The target was a TetR family transcriptional regulator from Sphingomonadaceae, possibly just one domain of the protein. The site was a patch of helices and adjoining loops, where exposed hydrophobic side chains lay beside charged ones and accessible stretches of backbone. Nothing here was measured in an experiment; the structures and the effects on binding were all computed predictions.

Target sequence: MKNNFSVSYHFGSMDGLIRNILRDRVIGLEGSRQELIEAGIANGEFSLRFWLECLLHPQLQARDNDGYHAYASILCQYLPHYYPKGFPWQEDGNGDLTPAFNRIVKGLRSCVPDLPSDIFDRRLTNASLLYLNVLVGLSGEPSLDATGSEHYLIKDAIRQSIAVLTAEWID

Starting binder, a minibinder of 85 residues: MKVPIEDVYIMASYIKNPKKGLKELREKLLRDPKNAGKYLKEIMDYAIKKSKKLGEKDIVEIAEAVKKHADDKELLKLMIKLLKQ

This is the structural model for those sequences.
């Protein structure tokens, strides 16, 4: 018999663990995301930057006691490996669990309506990983606790994420 | 309003995107609010056609719901307010 069982067992077990971590984190960020959406609606916000901030800034709260962004580090290491074609959250049947996340993604899609769906998914994954990588690089930095989303490197990460999503698409 | 407020905001984001044909329809909607429902239906038809071509099933679904309720006075008032910003 081919060694299919041993390969499938290792990756299936690790894949299941990573999917559970991702699901729990996305669900755990729902409250923060919903609060940002509601604040923006109260102020009439519906720009690409607004939807990206709703998506990404809640990741700042995911620090351990030493200021390390363990969740961001996990995503940076494993997400491109397991989801090379983009983050498949909605395709896994988890959509009912994350209404705030779903609305943010729809807002983002509406701001770049000329992108093919698969290209949008790939770019959103890349933009998210770019922001998360900035967080990983700020692990243990006391200035992040004091400034949060106003930190100059976090503001620049949002600008970079905007550029990733809005880059010219040439067919 | 029968359409969630967030979906009206999502479509406001779509309409504000600078596209040649959509820009003209947006201007007509704002200039002639008596016929805003008609223009919003035309804008949603544009969004549905383009989004189907690109495989954007979620945007199609939202645009169809907004089109269905384009004569809702509260929806029209909110959309006009957002687009004037």
């Amino acid at each position: 018999m081919k060694n299919n069982f041993s390969v499938s067992y290792h990756f299936g077990s690790m894949d299941g663990l990573i999917r559970n971590i991702l699901r729990d984190r996305v669900i755990g960020l729902e409250g923060s995301r919903q609060e940002l959406i509601e604040a923006g609606i109260a102020n009439g916000e519906f720009s690409l930057r607004f939807w990206l901030e709703c998506l990404l800034h809640p990741q700042l709260q995911a620090r351990d006691n030493d200021g390390y962004h363990a969740y961001a580090s996990i995503l940076c290491q494993y997400l491109p490996h397991y989801y090379p074609k983009g983050f498949p959250w909605q395709e896994d049947g988890n959509g009912d669990l994350t209404p705030a996340f779903n609305r943010i993604v729809k807002g983002l899609r509406s701001c770049v309506p000329d992108l093919p769906s698969d290209i949008f998914d790939r770019r959103l994954t890349n933009a998210s990983l770019l922001y998360l990588n900035v967080l990983v690089g700020l692990s243990g930095e006391p200035s992040l606790d004091a400034t949060g989303s106003e930190h100059y490197l976090i503001k620049d990460a949002i600008r970079q994420s905007i550029a990733v999503l809005t880059a010219e698409w040439i067919d | 309003m029968k359409v969630p407020i967030e979906d009206v905001y999502i479509m406001a984001s779509y309409i504000k995107n600078p596209k040649k044909g959509l820009k003209e329809l947006r201007e007509k909607l704002l200039r002639d609010p008596k016929n805003a429902g008609k223009y919003l239906k035309e804008i949603m038809d544009y969004a549905i056609k383009k989004s189907k071509k690109l495989g954007e099933k979620d945007i199609v679904e939202i645009a169809e719901a907004v089109k269905k309720h384009a004569d809702d006075k509260e929806l029209l008032k909110l959309m006009i307010k957002l687009l004037k910003q």

The binder laid its first helix across the target's Ile41, Phe46 and Trp51 and on toward Ser110 and Pro113. Its third and fourth helices and the loop between them met the target around Lys106, Arg109, Asp114 and Ser117, while its C-terminal end reached Gly44 and Phe46. Each candidate was made from, and compared with, the best design up to that point, called the parent sequence.

The first candidate combined Pro4→Arg and Leu82→Val. The binder's Pro4, in the loop before the first helix, only grazed the target's Arg103, while Leu82 in the fifth helix rested on the target's Phe46. By the score, the pair was far inferior, and no reliable pose emerged. A new arginine might have repelled Arg103, or the shorter valine might have fallen short of Phe46, but the two effects could not be separated.

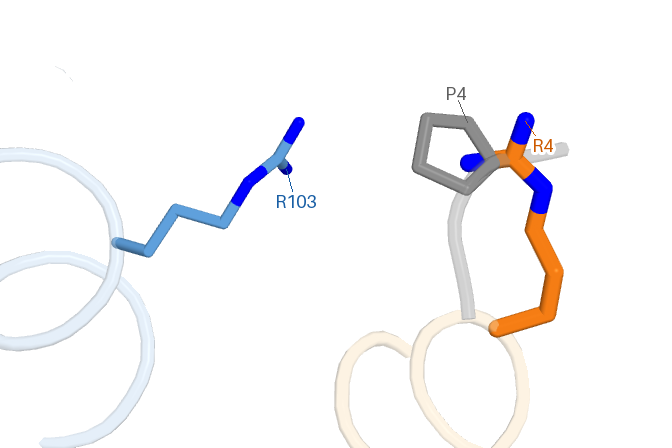
Pro4→Arg near the target's Arg103, overlaid on the parent pose, with the old side chain in gray, the new one in orange and target residues in blue. Each close-up shows one of several predicted models, with close polar atoms joined by dashes; the text goes by what most predictions agree on, which may be fewer bonds.

Tyr14→Asn changed a first-helix residue whose ring lay against the target's Ser110 and Pro113. This candidate was far inferior by the score and could not be placed on the target with confidence. Aromatic rings stack well against proline, and a small polar amide probably offered too little surface to take over that role.

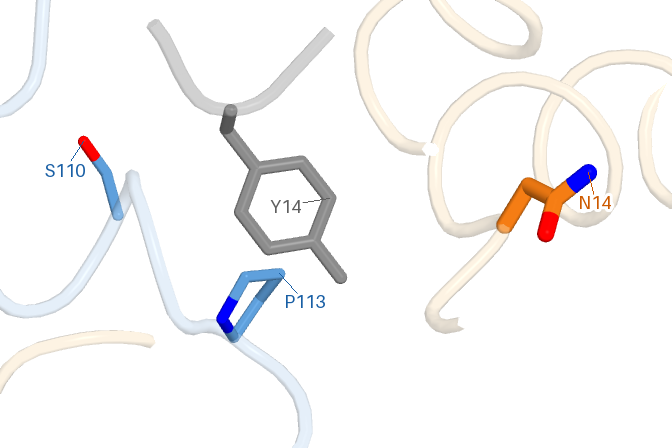
Tyr14→Asn overlaid on the parent pose, with the target's Ser110 and Pro113.

Near the start of the same helix, Ile5→Val trimmed a side chain that touched the target's Ile41. The score put it far below the parent sequence, and the binding mode became uncertain. Valine is just one carbon smaller, so the full reach of isoleucine may have mattered here, although that was a modest change to explain so large a drop.

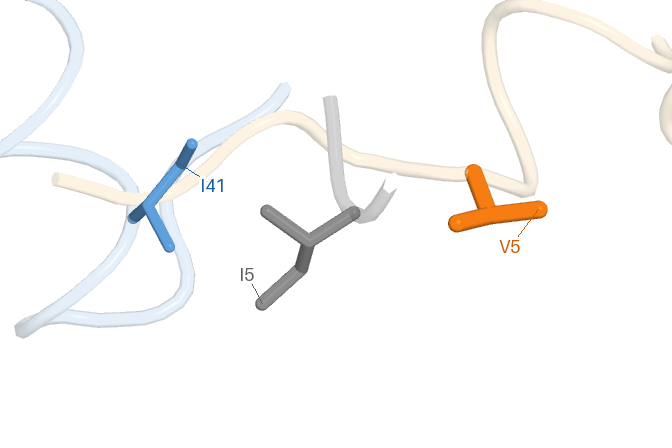
Ile5→Val overlaid on the parent pose, beside the target's Ile41.

Lys84→Arg exchanged one positive residue for another in the binder's fifth helix, at a position with no lasting target contact. It proved far inferior by the score, with no dependable docking. The contacts did not explain this, which was a reason for caution in interpreting other candidates that lost their pose.

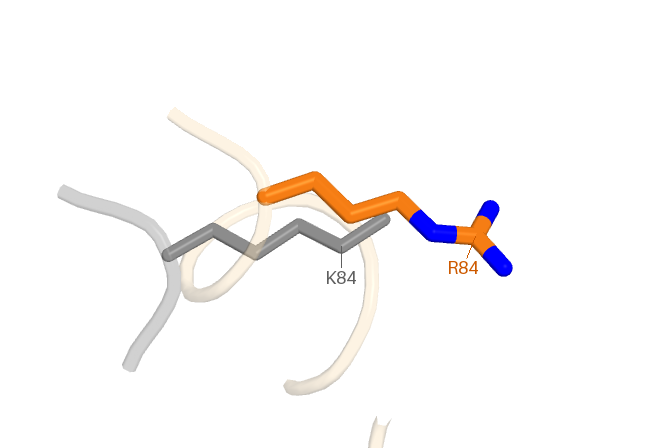
Lys84→Arg overlaid on the parent pose, with no target residue near enough to draw.

The next candidate paired Ser13→Asp with Asp58→His. The binder's Ser13, in the first helix, hydrogen-bonded to the target's Trp51 and to the backbone of Phe46, and Asp58 in the fourth helix lay against the target's Lys106. Together the edits were far inferior by the score and gave no credible pose. Aspartate may have been too large and too charged for the serine's niche, while histidine removed a negative charge beside a lysine; either could have contributed.

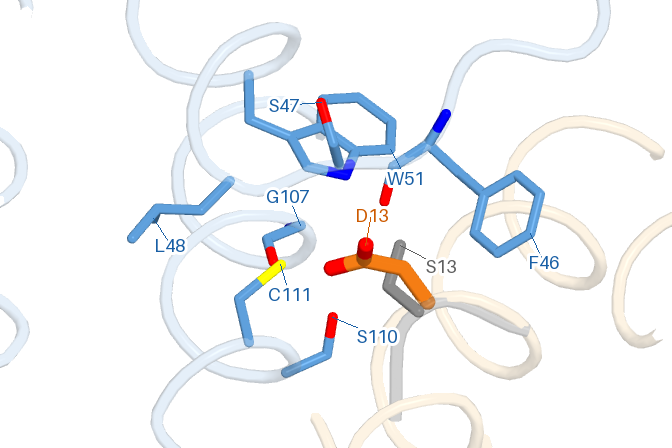
Ser13→Asp overlaid on the parent pose, among target residues including Phe46, Trp51, Ser110 and Cys111.

Tyr9→Arg came together with Leu54→Val. In the first helix, Tyr9 spread over the target's Ile41, Gly44, Glu45 and Phe46 and hydrogen-bonded to the Ile41 backbone; in the third, Leu54 touched the target's Asp114. The result was far inferior to the parent sequence by the score, and its placement was unresolved. Losing a broad ring that both packed and made a hydrogen bond was a plausible cause, though the valine could not be excluded.

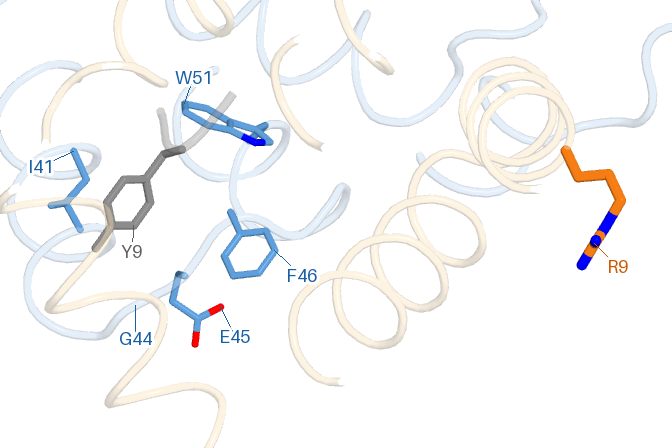
Tyr9→Arg overlaid on the parent pose, with the target's Ile41, Gly44, Glu45, Phe46 and Trp51.

Another pairing was Ser13→Ala and Gly55→Leu. It altered the serine that bonded to the target's Phe46 and Trp51, along with a loop glycine that just brushed the target's Ser117. The score judged it far inferior, and no trustworthy complex was predicted. Alanine has no hydroxyl to offer, and leucine cannot easily adopt the backbone angles open to glycine, but neither edit was tested alone.

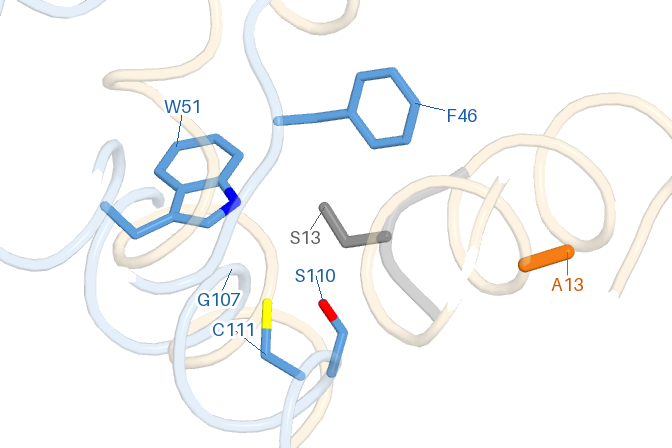
Ser13→Ala overlaid on the parent pose, with the target's Phe46, Trp51, Gly107, Ser110 and Cys111.

Ile10→Glu changed a first-helix residue that nestled against the target's Trp51, Lys106 and Gly107 and whose backbone hydrogen-bonded to the target's Ser110. This edit was far inferior by the score, leaving the pose in doubt. Despite the nearby lysine, the spot seemed to call for a hydrocarbon: a carboxylate pressed against tryptophan and glycine would have to shed water with little in return.

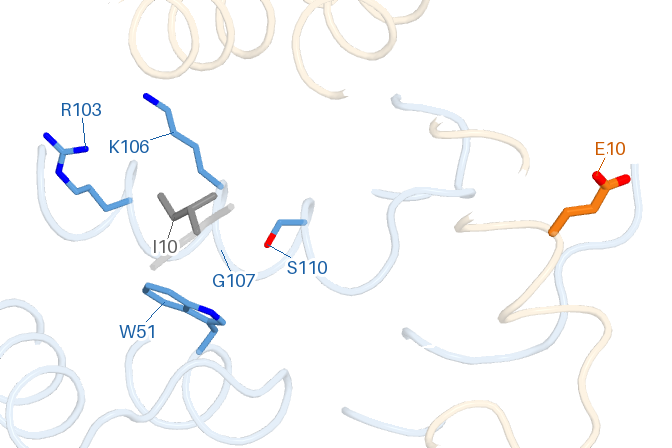
Ile10→Glu overlaid on the parent pose, with the target's Trp51, Arg103, Lys106, Gly107 and Ser110.

In the binder's fourth helix, Ala65→Lys replaced a small residue that had no consistent contact with the target. By the score it was inferior, and it too lacked a convincing pose. The interface gave no explanation, though a long charged side chain might have disturbed the packing of the binder's own helices.

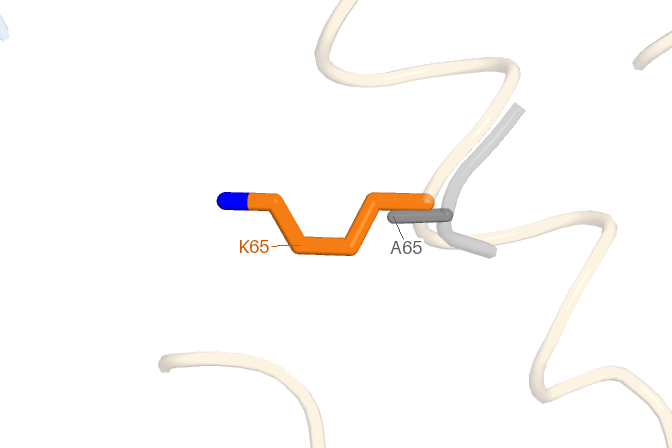
Ala65→Lys, with no target residue close enough to be shown.

Glu56→Ala shortened a residue in the loop between the third and fourth helices. The glutamate had formed a salt bridge with the target's Arg109 and also leaned on the target's Ser117. This candidate was far superior by the score and became the parent sequence. Ala56 made only glancing contact with those two residues, but the neighboring binder residue, Gly55, gained a hydrogen bond from its backbone to Ser117. Removing the long side chain probably let the loop settle against the target, and an exposed salt bridge, which competes with water, may have been worth little.

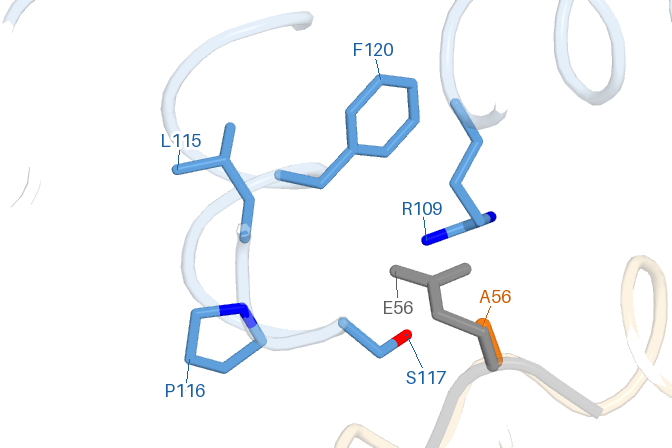
Glu56→Ala with the target's Arg109, Leu115, Pro116, Ser117 and Phe120.

On this new background, Ser13→Asn enlarged the residue that bonded to the target's Trp51 and Phe46 backbone. It came out far inferior by the score. Asn13 kept the bond to Phe46 but not the one to Trp51, and the binder shifted. Its Tyr9 lost both the hydrogen bond to the target's Ile41 and the contact with Glu45, and its Ile10 drew away from the target's Arg103. The amide was apparently too bulky for the space. With the earlier paired aspartate and alanine edits, this suggested a need for a side chain both small and polar.

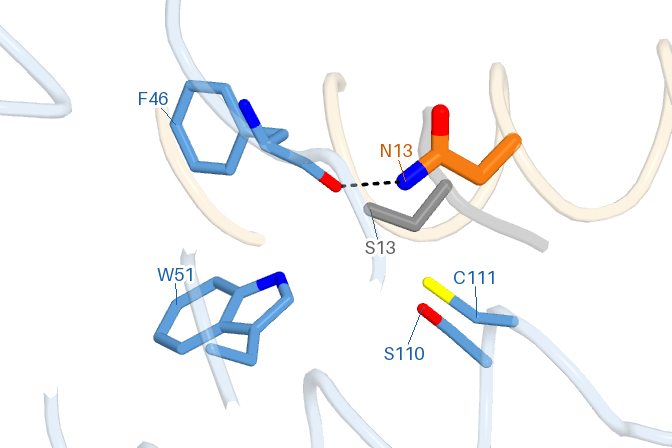
Ser13→Asn with the target's Phe46, Trp51, Ser110 and Cys111.

Glu6→Pro altered a first-helix residue lying against the target's Ile41 and Arg103. Relative to the parent sequence it was far inferior by the score, and no well-defined pose was found. Proline lacks the reach and charge of glutamate and restricts the backbone, so it may have both removed contacts and distorted the start of the helix.

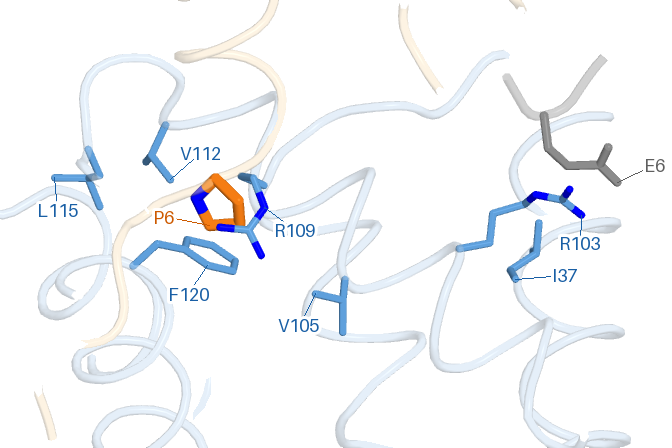
Glu6→Pro overlaid on the parent pose, with target residues including Ile37, Arg103 and Arg109.

Tyr9→Thr was a lone edit to the tyrosine that covered the target's Ile41 and the loop around Phe46. The score placed it far below the parent sequence, with no secure docking. Threonine retains a hydroxyl but holds it close to the backbone, probably out of reach of Ile41. Like arginine before it, it also lacked the ring, which pointed to tyrosine's shape as important.

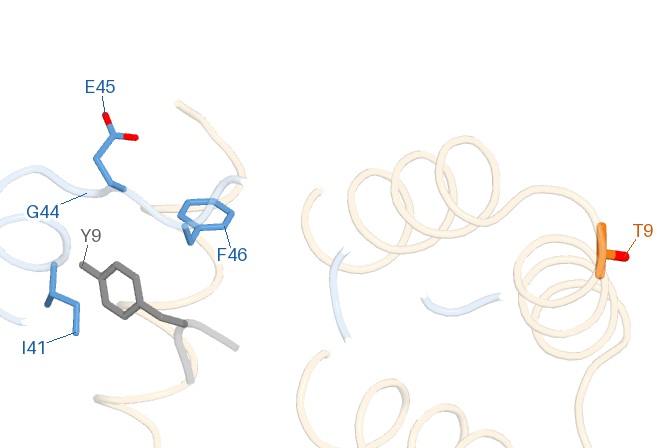
Tyr9→Thr overlaid on the parent pose, with the target's Ile41, Gly44, Glu45 and Phe46.

Tyr14→Asn was then tried in the parent sequence carrying Ala56, where the ring still sat on the target's Ser110 and Pro113. Once again it was far inferior by the score and yielded no reliable pose. The change in the binder's loop evidently could not make up for the packing presumably lost here.

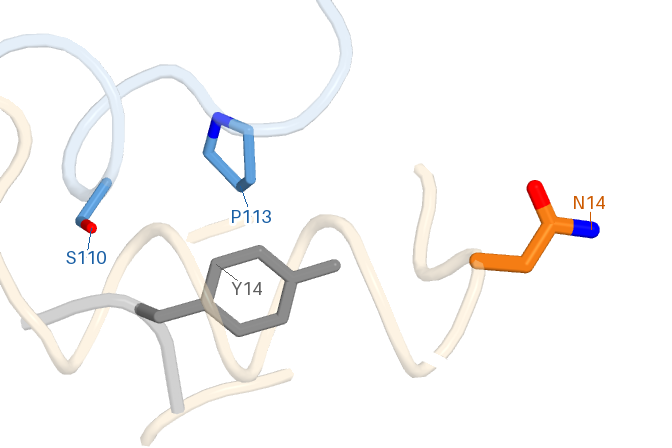
Tyr14→Asn overlaid on the pose of the Ala56 parent sequence, with the target's Ser110 and Pro113.

Pro18→Ala changed a loop residue just beyond the first helix that had no persistent target contact. The score found it superior, and it was carried forward. Ala18 lightly touched the target's Pro113 and Asp114, and the target's Ser110 gained hydrogen bonds from the binder's Ile10 backbone and Ser13. In exchange, Ser13 gave up its bonds to the target's Phe46 and Trp51, and Tyr9 lost contact with the target's Glu45. A more flexible loop may have let the helix reseat slightly. Those particular Ser13 bonds were thus dispensable, at least when another partner was available.

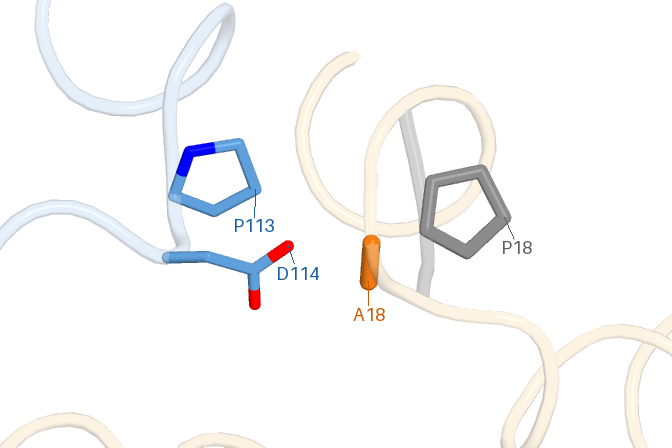
Pro18→Ala beside the target's Pro113 and Asp114.

Tyr14→Ile put a branched aliphatic residue in place of the ring, which in this parent sequence rested on the target's Pro113. The candidate was inferior by the score. Ile14 touched both Ser110 and Pro113, and the binder's Ser13 packed against Ser110 and bonded to its backbone. However, the salt bridge from the binder's Asp7 to the target's Arg103 disappeared, as did the hydrogen bonds from Tyr9 to the target's Ile41 and from Ile10 to Ser110. Considering asparagine as well, hydrophobic bulk seemed to preserve a pose, while the flat ring seemed to seat the whole helix best.

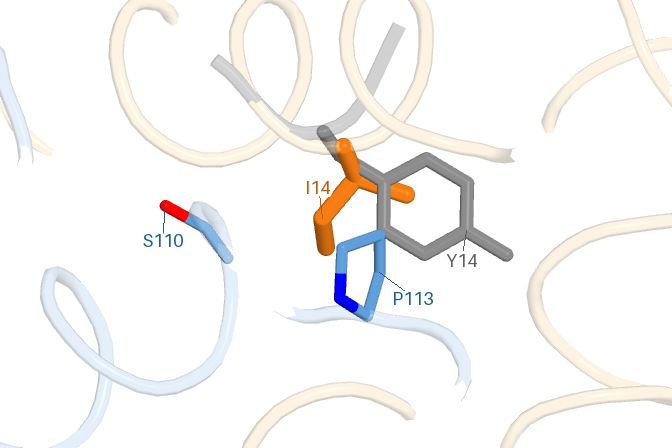
Tyr14→Ile with the target's Ser110 and Pro113.

Asn17→Ser was combined with Met79→Leu. At the end of the first helix, Asn17 lay against the target's Cys111 and Pro113, whereas Met79 in the fifth helix had no regular target contact. This pair was superior by the score, and both edits were kept. Ser17 retained the packing and added a hydrogen bond to the Cys111 backbone, while Leu79 stayed off the interface. The binder's Ser13 switched from the target's Ser110 back to Phe46 and Trp51, Tyr9 regained the target's Glu45, and Lys19 lost its packing against the target's Asp114. The compact serine may have fitted the target backbone better, but leucine could also have helped within the binder, so neither earned sole credit.

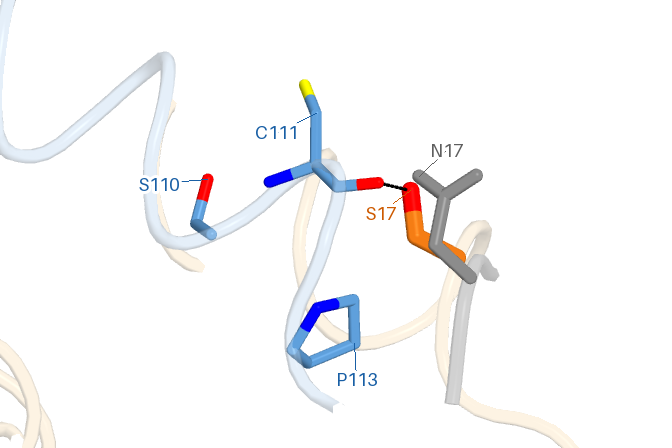
Asn17→Ser with the target's Ser110, Cys111 and Pro113.

That candidate was the best overall, carrying Asn17→Ser, Pro18→Ala, Glu56→Ala and Met79→Leu. It was far superior to the starting binder by the score, and its interface was predicted with confidence.

Final binder: MKVPIEDVYIMASYIKSAKKGLKELREKLLRDPKNAGKYLKEIMDYAIKKSKKLGAKDIVEIAEAVKKHADDKELLKLLIKLLKQ

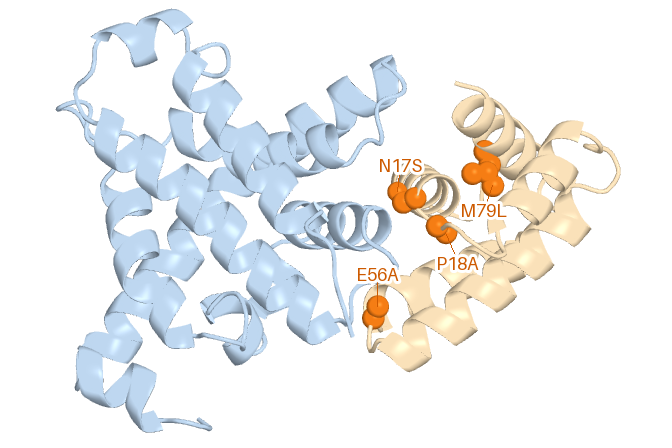
The whole final complex, with the target in pale blue, the binder in pale orange and side chains that differ from the start as orange spheres.

For this target, the predictions favored an interface carried by the binder's first helix. They preferred tyrosine at position 9, covering the target's Ile41 and Phe46, and at 14, against Pro113, with isoleucine at 5 on Ile41 and at 10 on Trp51. Small hydroxyl side chains suited position 13 and, less certainly, 17, where they could reach the target's backbone. The binder's Glu6 and Asp7 supplied acidic neighbors for the target's Arg103. At the edge, alanine was favored at 18 and 56, with the Leu54 and Gly55 backbone bonding to the target's Ser117. The final model also had the binder's Lys50 paired with the target's Asp114 and Leu82 on Phe46, though neither was tested alone.

The predictions argued against replacing either tyrosine, shortening Ile5, putting a charge at 10, enlarging Ser13 or introducing proline at 6, and even edits away from the interface, at 65 and 84, fared poorly. Close packing and hydrogen bonds involving the backbone appeared to matter more to predicted binding than keeping the salt bridge to the target's Arg109.